Scientist: The target is a nitroreductase domain-containing protein from a Bacillota bacterium. Its sequence is: MDFLELIKKRYACRNFDGSEIDRNVLEEIIRDASCCPSAKNTQPWRFFISTTKEQNAKIANALSDENKHAFLQNASAFVLIYESIPNCIACTKYGNDRFVPYDIGQMIAYLTLSAKNRGVDSCIIGWINDDKLFNTTNISMPCKIAVALGRAKDDVVLQKNRKNYKDLIIN

The starting minibinder, 64 residues long, is: MSKAERQRESAIEQLQEIVKNAKEEGLDVSVLNKAVIRRIVERYMDKKLTDEDVDYIYDRVHAD

The two are predicted to dock like this:
């Protein structure tokens, strides 16, 4: 897919069809996302992949605040994103840990664009019940954000409501 | 173990690895002081730490 077409077509999918997606496809998406640069090349992200129906249901419940995200039950996969501490003593001195949220945000853009280019729709989920998530993953690191992945039930191209880009330029 | 305890332990383990690697390279580990530890771990956990928390983490991270 043309890159400019891809960035326009990727959207937050909230209506998955429940079809299966092979774990190998998720691993390829993560491989693509791992090309993302990071401050001092610290790559401060770790991934947990879920593609089984049983585990997906538990994760969807951990990401659903009182049924607010019912559509997650139809996701084909999840990628849970854990922050790691930059493994570099010099980084501690210069406060490079402050770049970790920016690094992760950039990496998620790579991940969701790679998914879309491979015919996989996605939705970024920022609300997480850590205790429920731990009960199914046994991961002690903080899960900062999650990505639900699947195939859209409808072939809908949503009109994105964005500010006029000229208003975003301050000079 | 609570969420805070689990996440604090995962931070300690990572900081211990940083210290171990730095010592093996002959680098100065004193740069990882209490103020630096507080900043890193508070961001990692998205949670404020008490002075007691920071002291505990510091002692664990710099233990021989």
């Amino acid at each position: 897919m043309d890159f400019l077409e891809l960035i326009k077509k990727r959207y937050a999918c909230r209506n998955f069809d429940g079809s299966e997606i092979d774990r190998n496809v998720l691993e390829e998406i993560i491989r693509d996302a791992s090309c993302c640069p990071s401050a001092k090349n610290t790559q401060p992200w770790r991934f947990f992949i879920s593609t089984t129906k049983e585990q997906n249901a538990k994760i969807a419940n951990a990401l659903s605040d009182e049924n607010k995200h019912a559509f997650l039950q139809n996701a084909s996969a999840f990628v849970l994103i854990y922050e790691s501490i930059p493994n570099c003593i010099a980084c501690t001195k210069y406060g490079n840990d402050r770049f970790v949220p920016y690094d992760i945000g950039q990496m998620i853009a790579y991940l969701t664009l790679s998914a879309k280019n491979r015919g996989v729709d996605s939705c970024i989920i920022g609300w997480i019940n850590d205790d429920k998530l731990f009960n199914t993953t046994n991961i002690s690191m903080p899960c900062k954000i999650a990505v639900a992945l699947g195939r859209a039930k409808d072939d809908v191209v949503l009109q994105k409501n964005r500010k006029n880009y000229k208003d975003l330029i301050i000079n | 173990m609570s969420k805070a305890e689990r996440q604090r332990e995962s931070a300690i383990e990572q900081l211990q690895e940083i210290v171990k690697n730095a010592k093996e390279e002959g680098l100065d580990v004193s740069v990882l002081n209490k103020a630096v530890i507080r900043r890193i771990v508070e961001r990692y956990m998205d949670k404020k730490l008490t002075d007691e928390d920071v002291d505990y983490i510091y002692d664990r991270v710099h233990a021989d």

Where does it sit?

Colleague: Against target residues E83 to R98 and D130 to K144, a surface made mostly of loops and helices. Any residue numbered above 64 here is the target's, and the others are the binder's. All the structures and binding effects are computed, so they still need testing in the laboratory.

Scientist: Suppose the first step brings in S2→T and K3→Y. Is that an upgrade for binding?

Colleague: Yes, a predicted upgrade. Position 2 makes no lasting contact either way. In helix 1, K3 forms a salt bridge with D130, whereas Y3 lies against D130, F134 and S140 and hydrogen-bonds to the M141 backbone. That broader fit probably helps, though the replacements come together. Both enter the parent, the best design so far, on which each step builds.

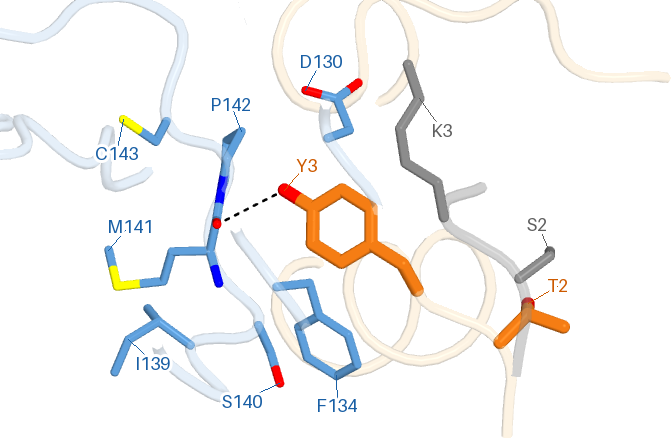
K3→Y and S2→T near D130, F134 and M141, with old side chains gray, new ones orange and target residues blue. These views use one predicted model apiece and draw its polar contacts as dashes; a bond that most other predictions lack is treated as absent in the text.

Scientist: Is binding diminished with R39→Q and Y44→F?

Colleague: Yes, greatly diminished in the prediction, so the parent stays. In helix 2, R39 pairs with D97 and bonds to the T92 backbone, while Y44 rests against S84, I85 and P142. The replacements remove a charge and a hydroxyl, but the variant cannot be placed reliably, so its contacts are unknown.

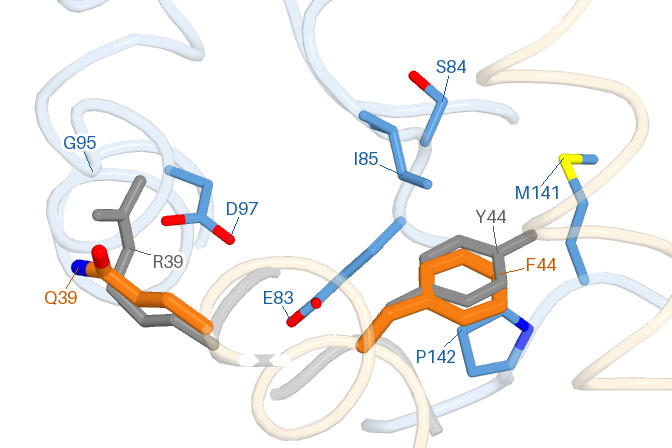
R39→Q and Y44→F near I85, D97 and P142.

Scientist: With R43→A and D46→N, does it bind less or more avidly than the parent?

Colleague: Less avidly, as modelled. Alanine keeps position 43's backbone bond to K144 but loses the D97 salt bridge and R98 contact, the likely cost. Loop position 46 only grazes K144 in either form.

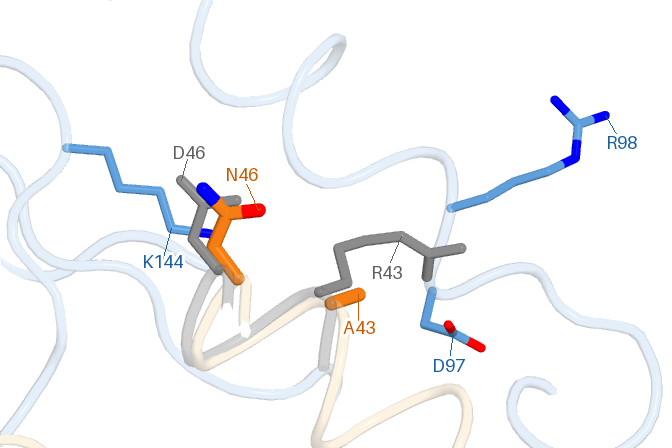
R43→A and D46→N beside D97, R98 and K144.

Scientist: Do Q7→I and R39→E weaken the interaction?

Colleague: Yes, they are predicted to. Position 7, in helix 1, shifts from P142 to M141, and Y3 and R6 each lose a hydrogen bond. E39 holds neither T92 nor D97, plausibly because acidic D97 repels it.

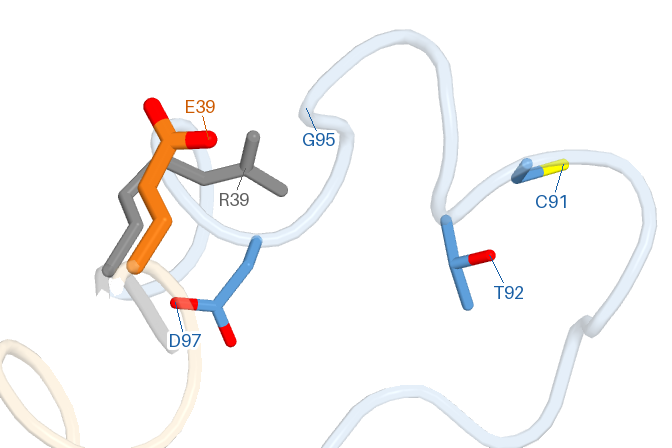
R39→E near T92 and D97.

Scientist: Would swapping in Q7→M and V31→P be an upgrade?

Colleague: Yes, a computed upgrade, and both join the parent. M7 keeps the P142 contact with a greasier side chain. In the binder's loop, P31 touches K93 but gives up valine's contact with I89. Methionine may suit the nonpolar P142 ring, or proline may steady the loop.

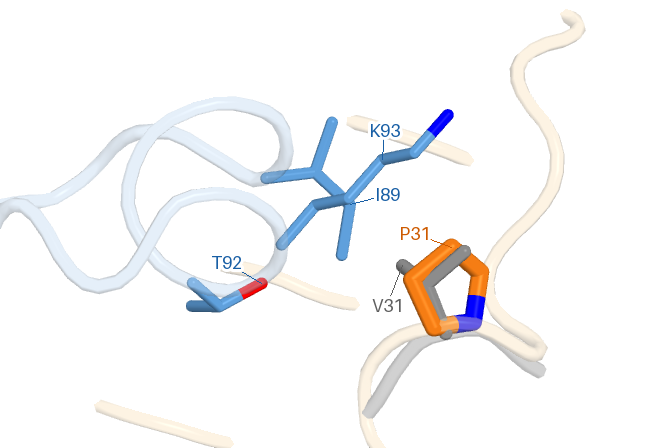
V31→P beside I89, T92 and K93.

Scientist: Is binding diminished in the R43→Q, Y44→F variant?

Colleague: Yes, predicted binding falls steeply. In this parent, R43 forms a salt bridge with E83 and bonds to the D97 backbone; glutamine's side chain manages only a hydrogen bond to E83. F44 retains I85 and P142 but leaves S84, and R6 loses its bonds to N138 and S140. The missing charge and hydroxyl could both matter.

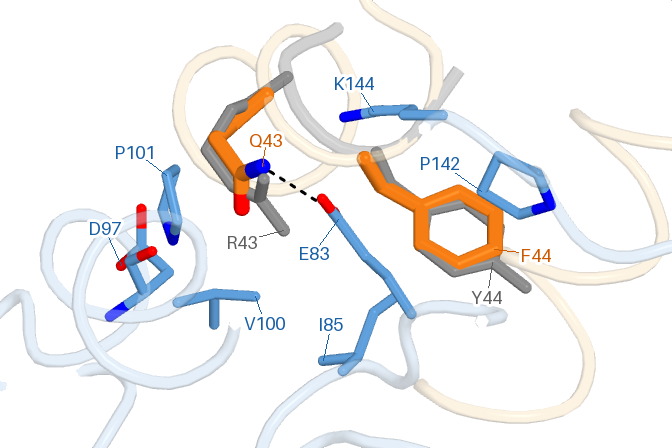
R43→Q and Y44→F near E83, I85, D97 and P142.

Scientist: Do S10→N and I18→L make it bind less or more avidly?

Colleague: Less avidly, by prediction. Both lie in helix 1. Little S10 bonds to the S140 backbone, while asparagine merely brushes S140 and M141. L18 keeps N87 and I89 and adds C88, so the lost bond seems the likelier cause.

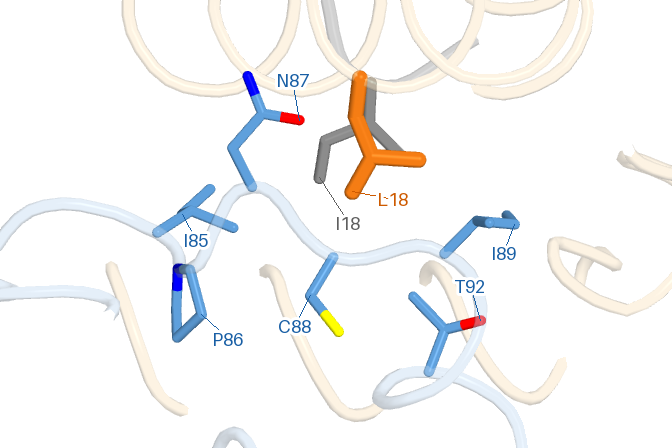
I18→L beside N87, C88 and I89.

Scientist: Does going back with Y3→K and M7→Q weaken the interaction?

Colleague: Yes, the modelled interaction weakens. K3 regains its D130 salt bridge and Q7 bonds to D130 too, but tyrosine's contacts with F134 and M141 vanish, along with two R6 hydrogen bonds. The added polar contacts apparently cannot compensate.

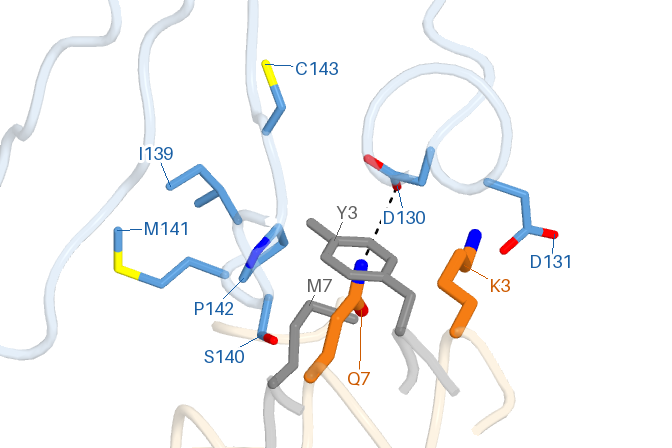
Y3→K and M7→Q near D130, M141 and P142.

Scientist: Suppose we take M7→Y and T50→D. An upgrade?

Colleague: No, a predicted downgrade. Y7 reaches beyond P142 to D130, S140 and M141, but Y3 loses F134 and its M141 bond, suggesting that the two rings compete for room. Loop position 50 has no stable contact before or after.

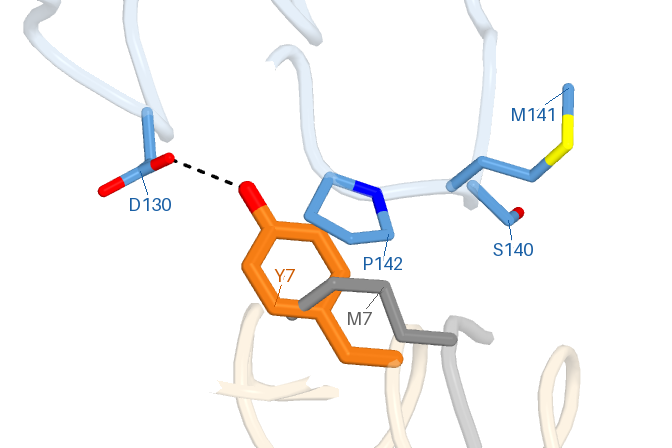
M7→Y among D130, S140, M141 and P142.

Scientist: Is binding diminished by S10→I and N21→S?

Colleague: Yes, diminished in the calculation. Position 21, in helix 1, bonds to N87 either way. I10 touches S140 and M141 but has no hydroxyl for the S140 backbone, and Y3's bond to M141 also goes. Extra bulk seems a poor trade for those bonds.

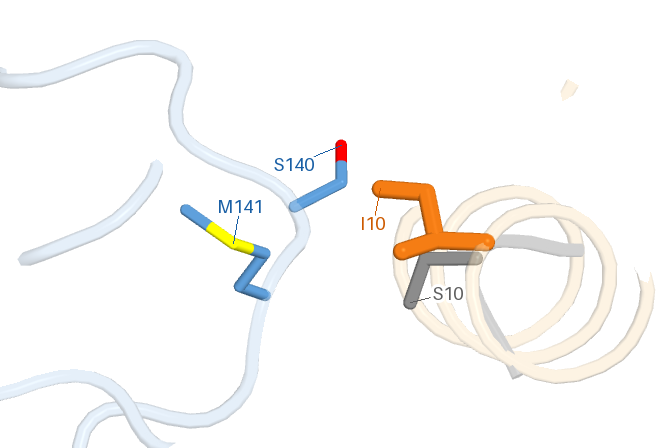
S10→I beside S140 and M141.

Scientist: Does the L15→F, V36→I variant bind less or more avidly?

Colleague: Less avidly, the prediction says. Position 15 in helix 1 still meets I85, and position 36 in helix 2 still meets T92. Both side chains grow, but the contacts don't explain the decline.

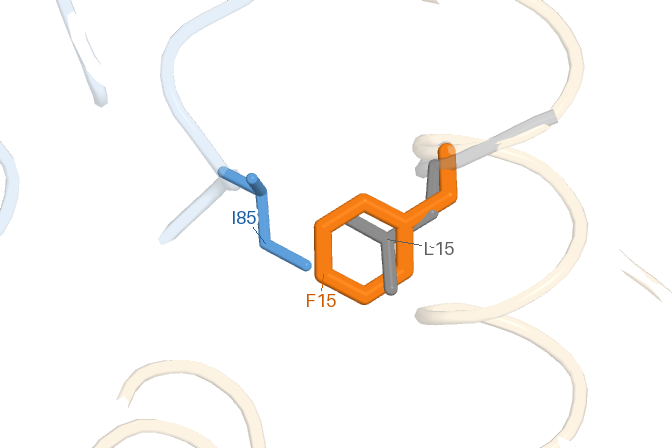
L15→F beside I85.

Scientist: Do Y3→K and I18→L together weaken the interaction?

Colleague: Yes, it is expected to weaken. K3 touches D130 and F134 and pairs with D131, but lacks the M141 bond. L18 again adds C88, while P31 loses K93. Both returns to lysine fare worse, which points toward tyrosine without isolating its effect.

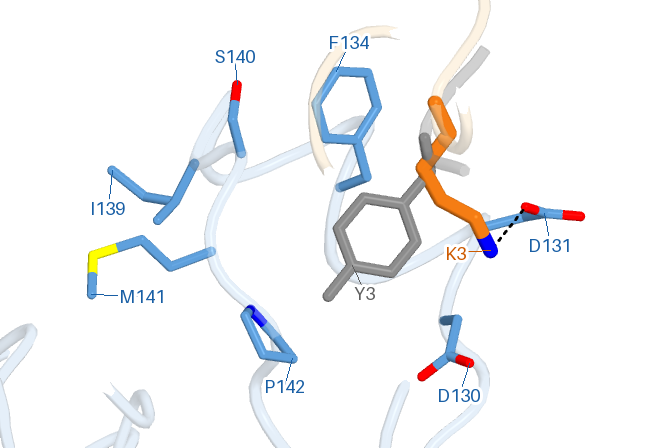
Y3→K near D130, D131, F134 and M141.

Scientist: Would Q14→I with I18→T be an upgrade?

Colleague: No, a large computed downgrade. From helix 1, Q14 touches S84 and I85 and bonds to the I85 backbone; isoleucine keeps only the packing against I85. T18 adds hydrogen bonds to N87 but offers I89 less nonpolar surface. Either loss could contribute.

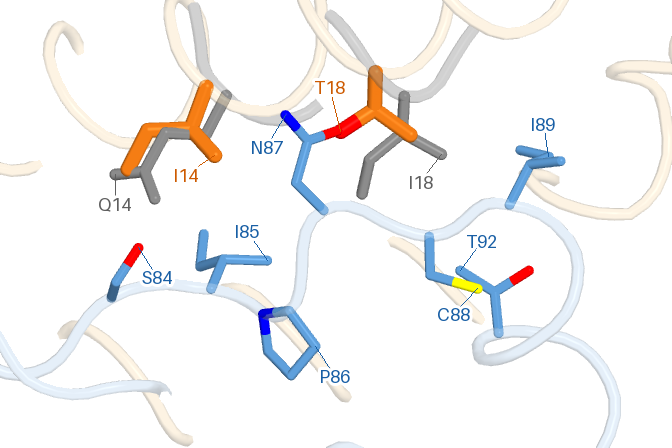
Q14→I and I18→T along S84, I85, N87 and I89.

Scientist: Is binding diminished with V19→R and V36→N?

Colleague: No, it is predicted to be enhanced, and both pass into the parent. Position 19, in helix 1, makes no lasting contact either way, and N36 only skims T92 and K93 where valine rested on T92. However, P31 gains I89 and T92, and L32 gains I89. The benefit may be indirect, through a better-seated binder loop.

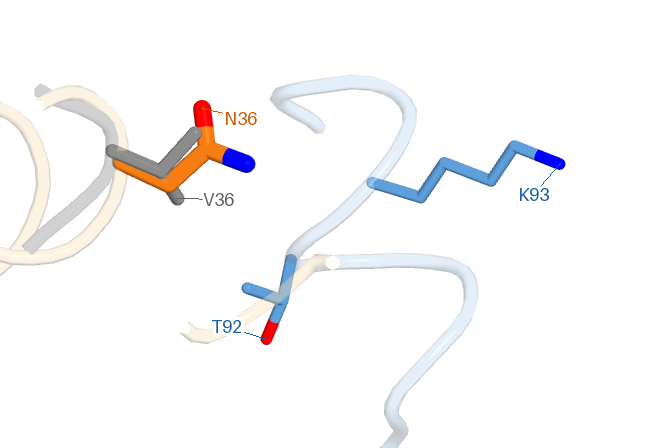
V36→N near T92 and K93.

Scientist: With S10→M and Y44→T, does it bind less or more avidly than that parent?

Colleague: Far less avidly, as modelled. M10 trades the S140 bond for contact with M141. T44 retains I85 and the backbone bond to K144, but seems too short to reach S84 and P142. R43 also switches from D97 to E83.

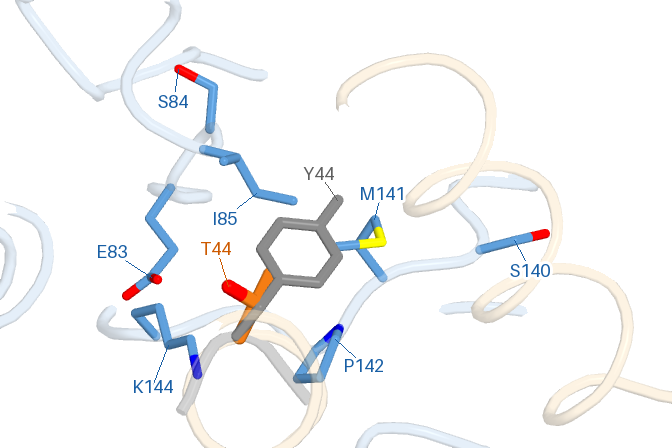
Y44→T near S84, I85, P142 and K144.

Scientist: Do N36→T and R43→F weaken the interaction?

Colleague: Yes, sharply, in the prediction. T36 settles against T92, and F43 touches R98 and P101, but the ring cannot form arginine's salt bridge with D97, and I40 loses D97 too. The missing charge is a plausible cause, shared by every replacement at 43.

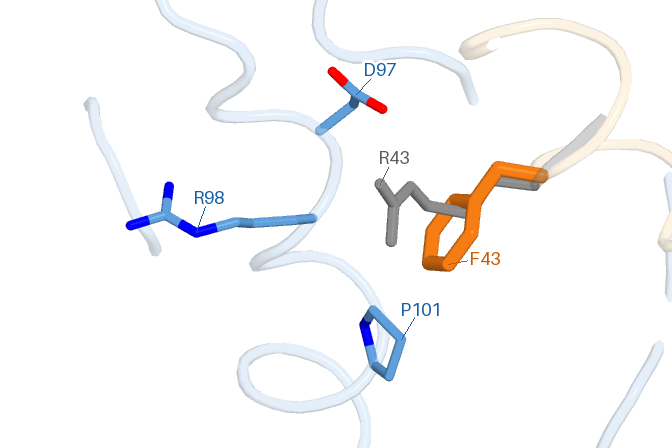
R43→F near D97, R98 and P101.

Scientist: Which design comes out best overall?

Colleague: The one carrying S2→T, K3→Y, Q7→M, V19→R, V31→P and V36→N. It is predicted to bind far better than the start, with a confidently modelled interface: MTYAERMRESAIEQLQEIRKNAKEEGLDVSPLNKANIRRIVERYMDKKLTDEDVDYIYDRVHAD

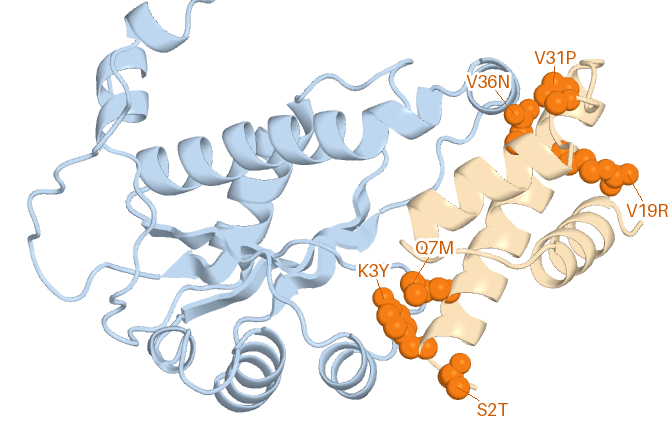
The final complex, with the target pale blue, the binder pale orange and side chains changed from the start as orange spheres.

Scientist: So what does this target want from a binder?

Colleague: The predictions favor nonpolar packing combined with hydrogen bonds to the target's backbone. In helix 1, that means tyrosine at 3 for F134 and M141, a small serine at 10 for S140, and glutamine at 14 for I85, with R6 bonding to N138 and S140 and methionine at 7 against P142. Nonpolar L15, I18, A22, L27, P31, L32 and I40 cover the patch formed by I85, I89 and T92. In helix 2, they favor arginines at 39 and 43 facing acidic D97, and tyrosine at 44 spanning S84, I85 and P142.

Because the replacements come in pairs, each preference is an inference. Still, the predictions argue against removing either helix 2 arginine, replacing Y3, Q14 or Y44, enlarging position 10, or putting an aromatic ring at 7 or 15.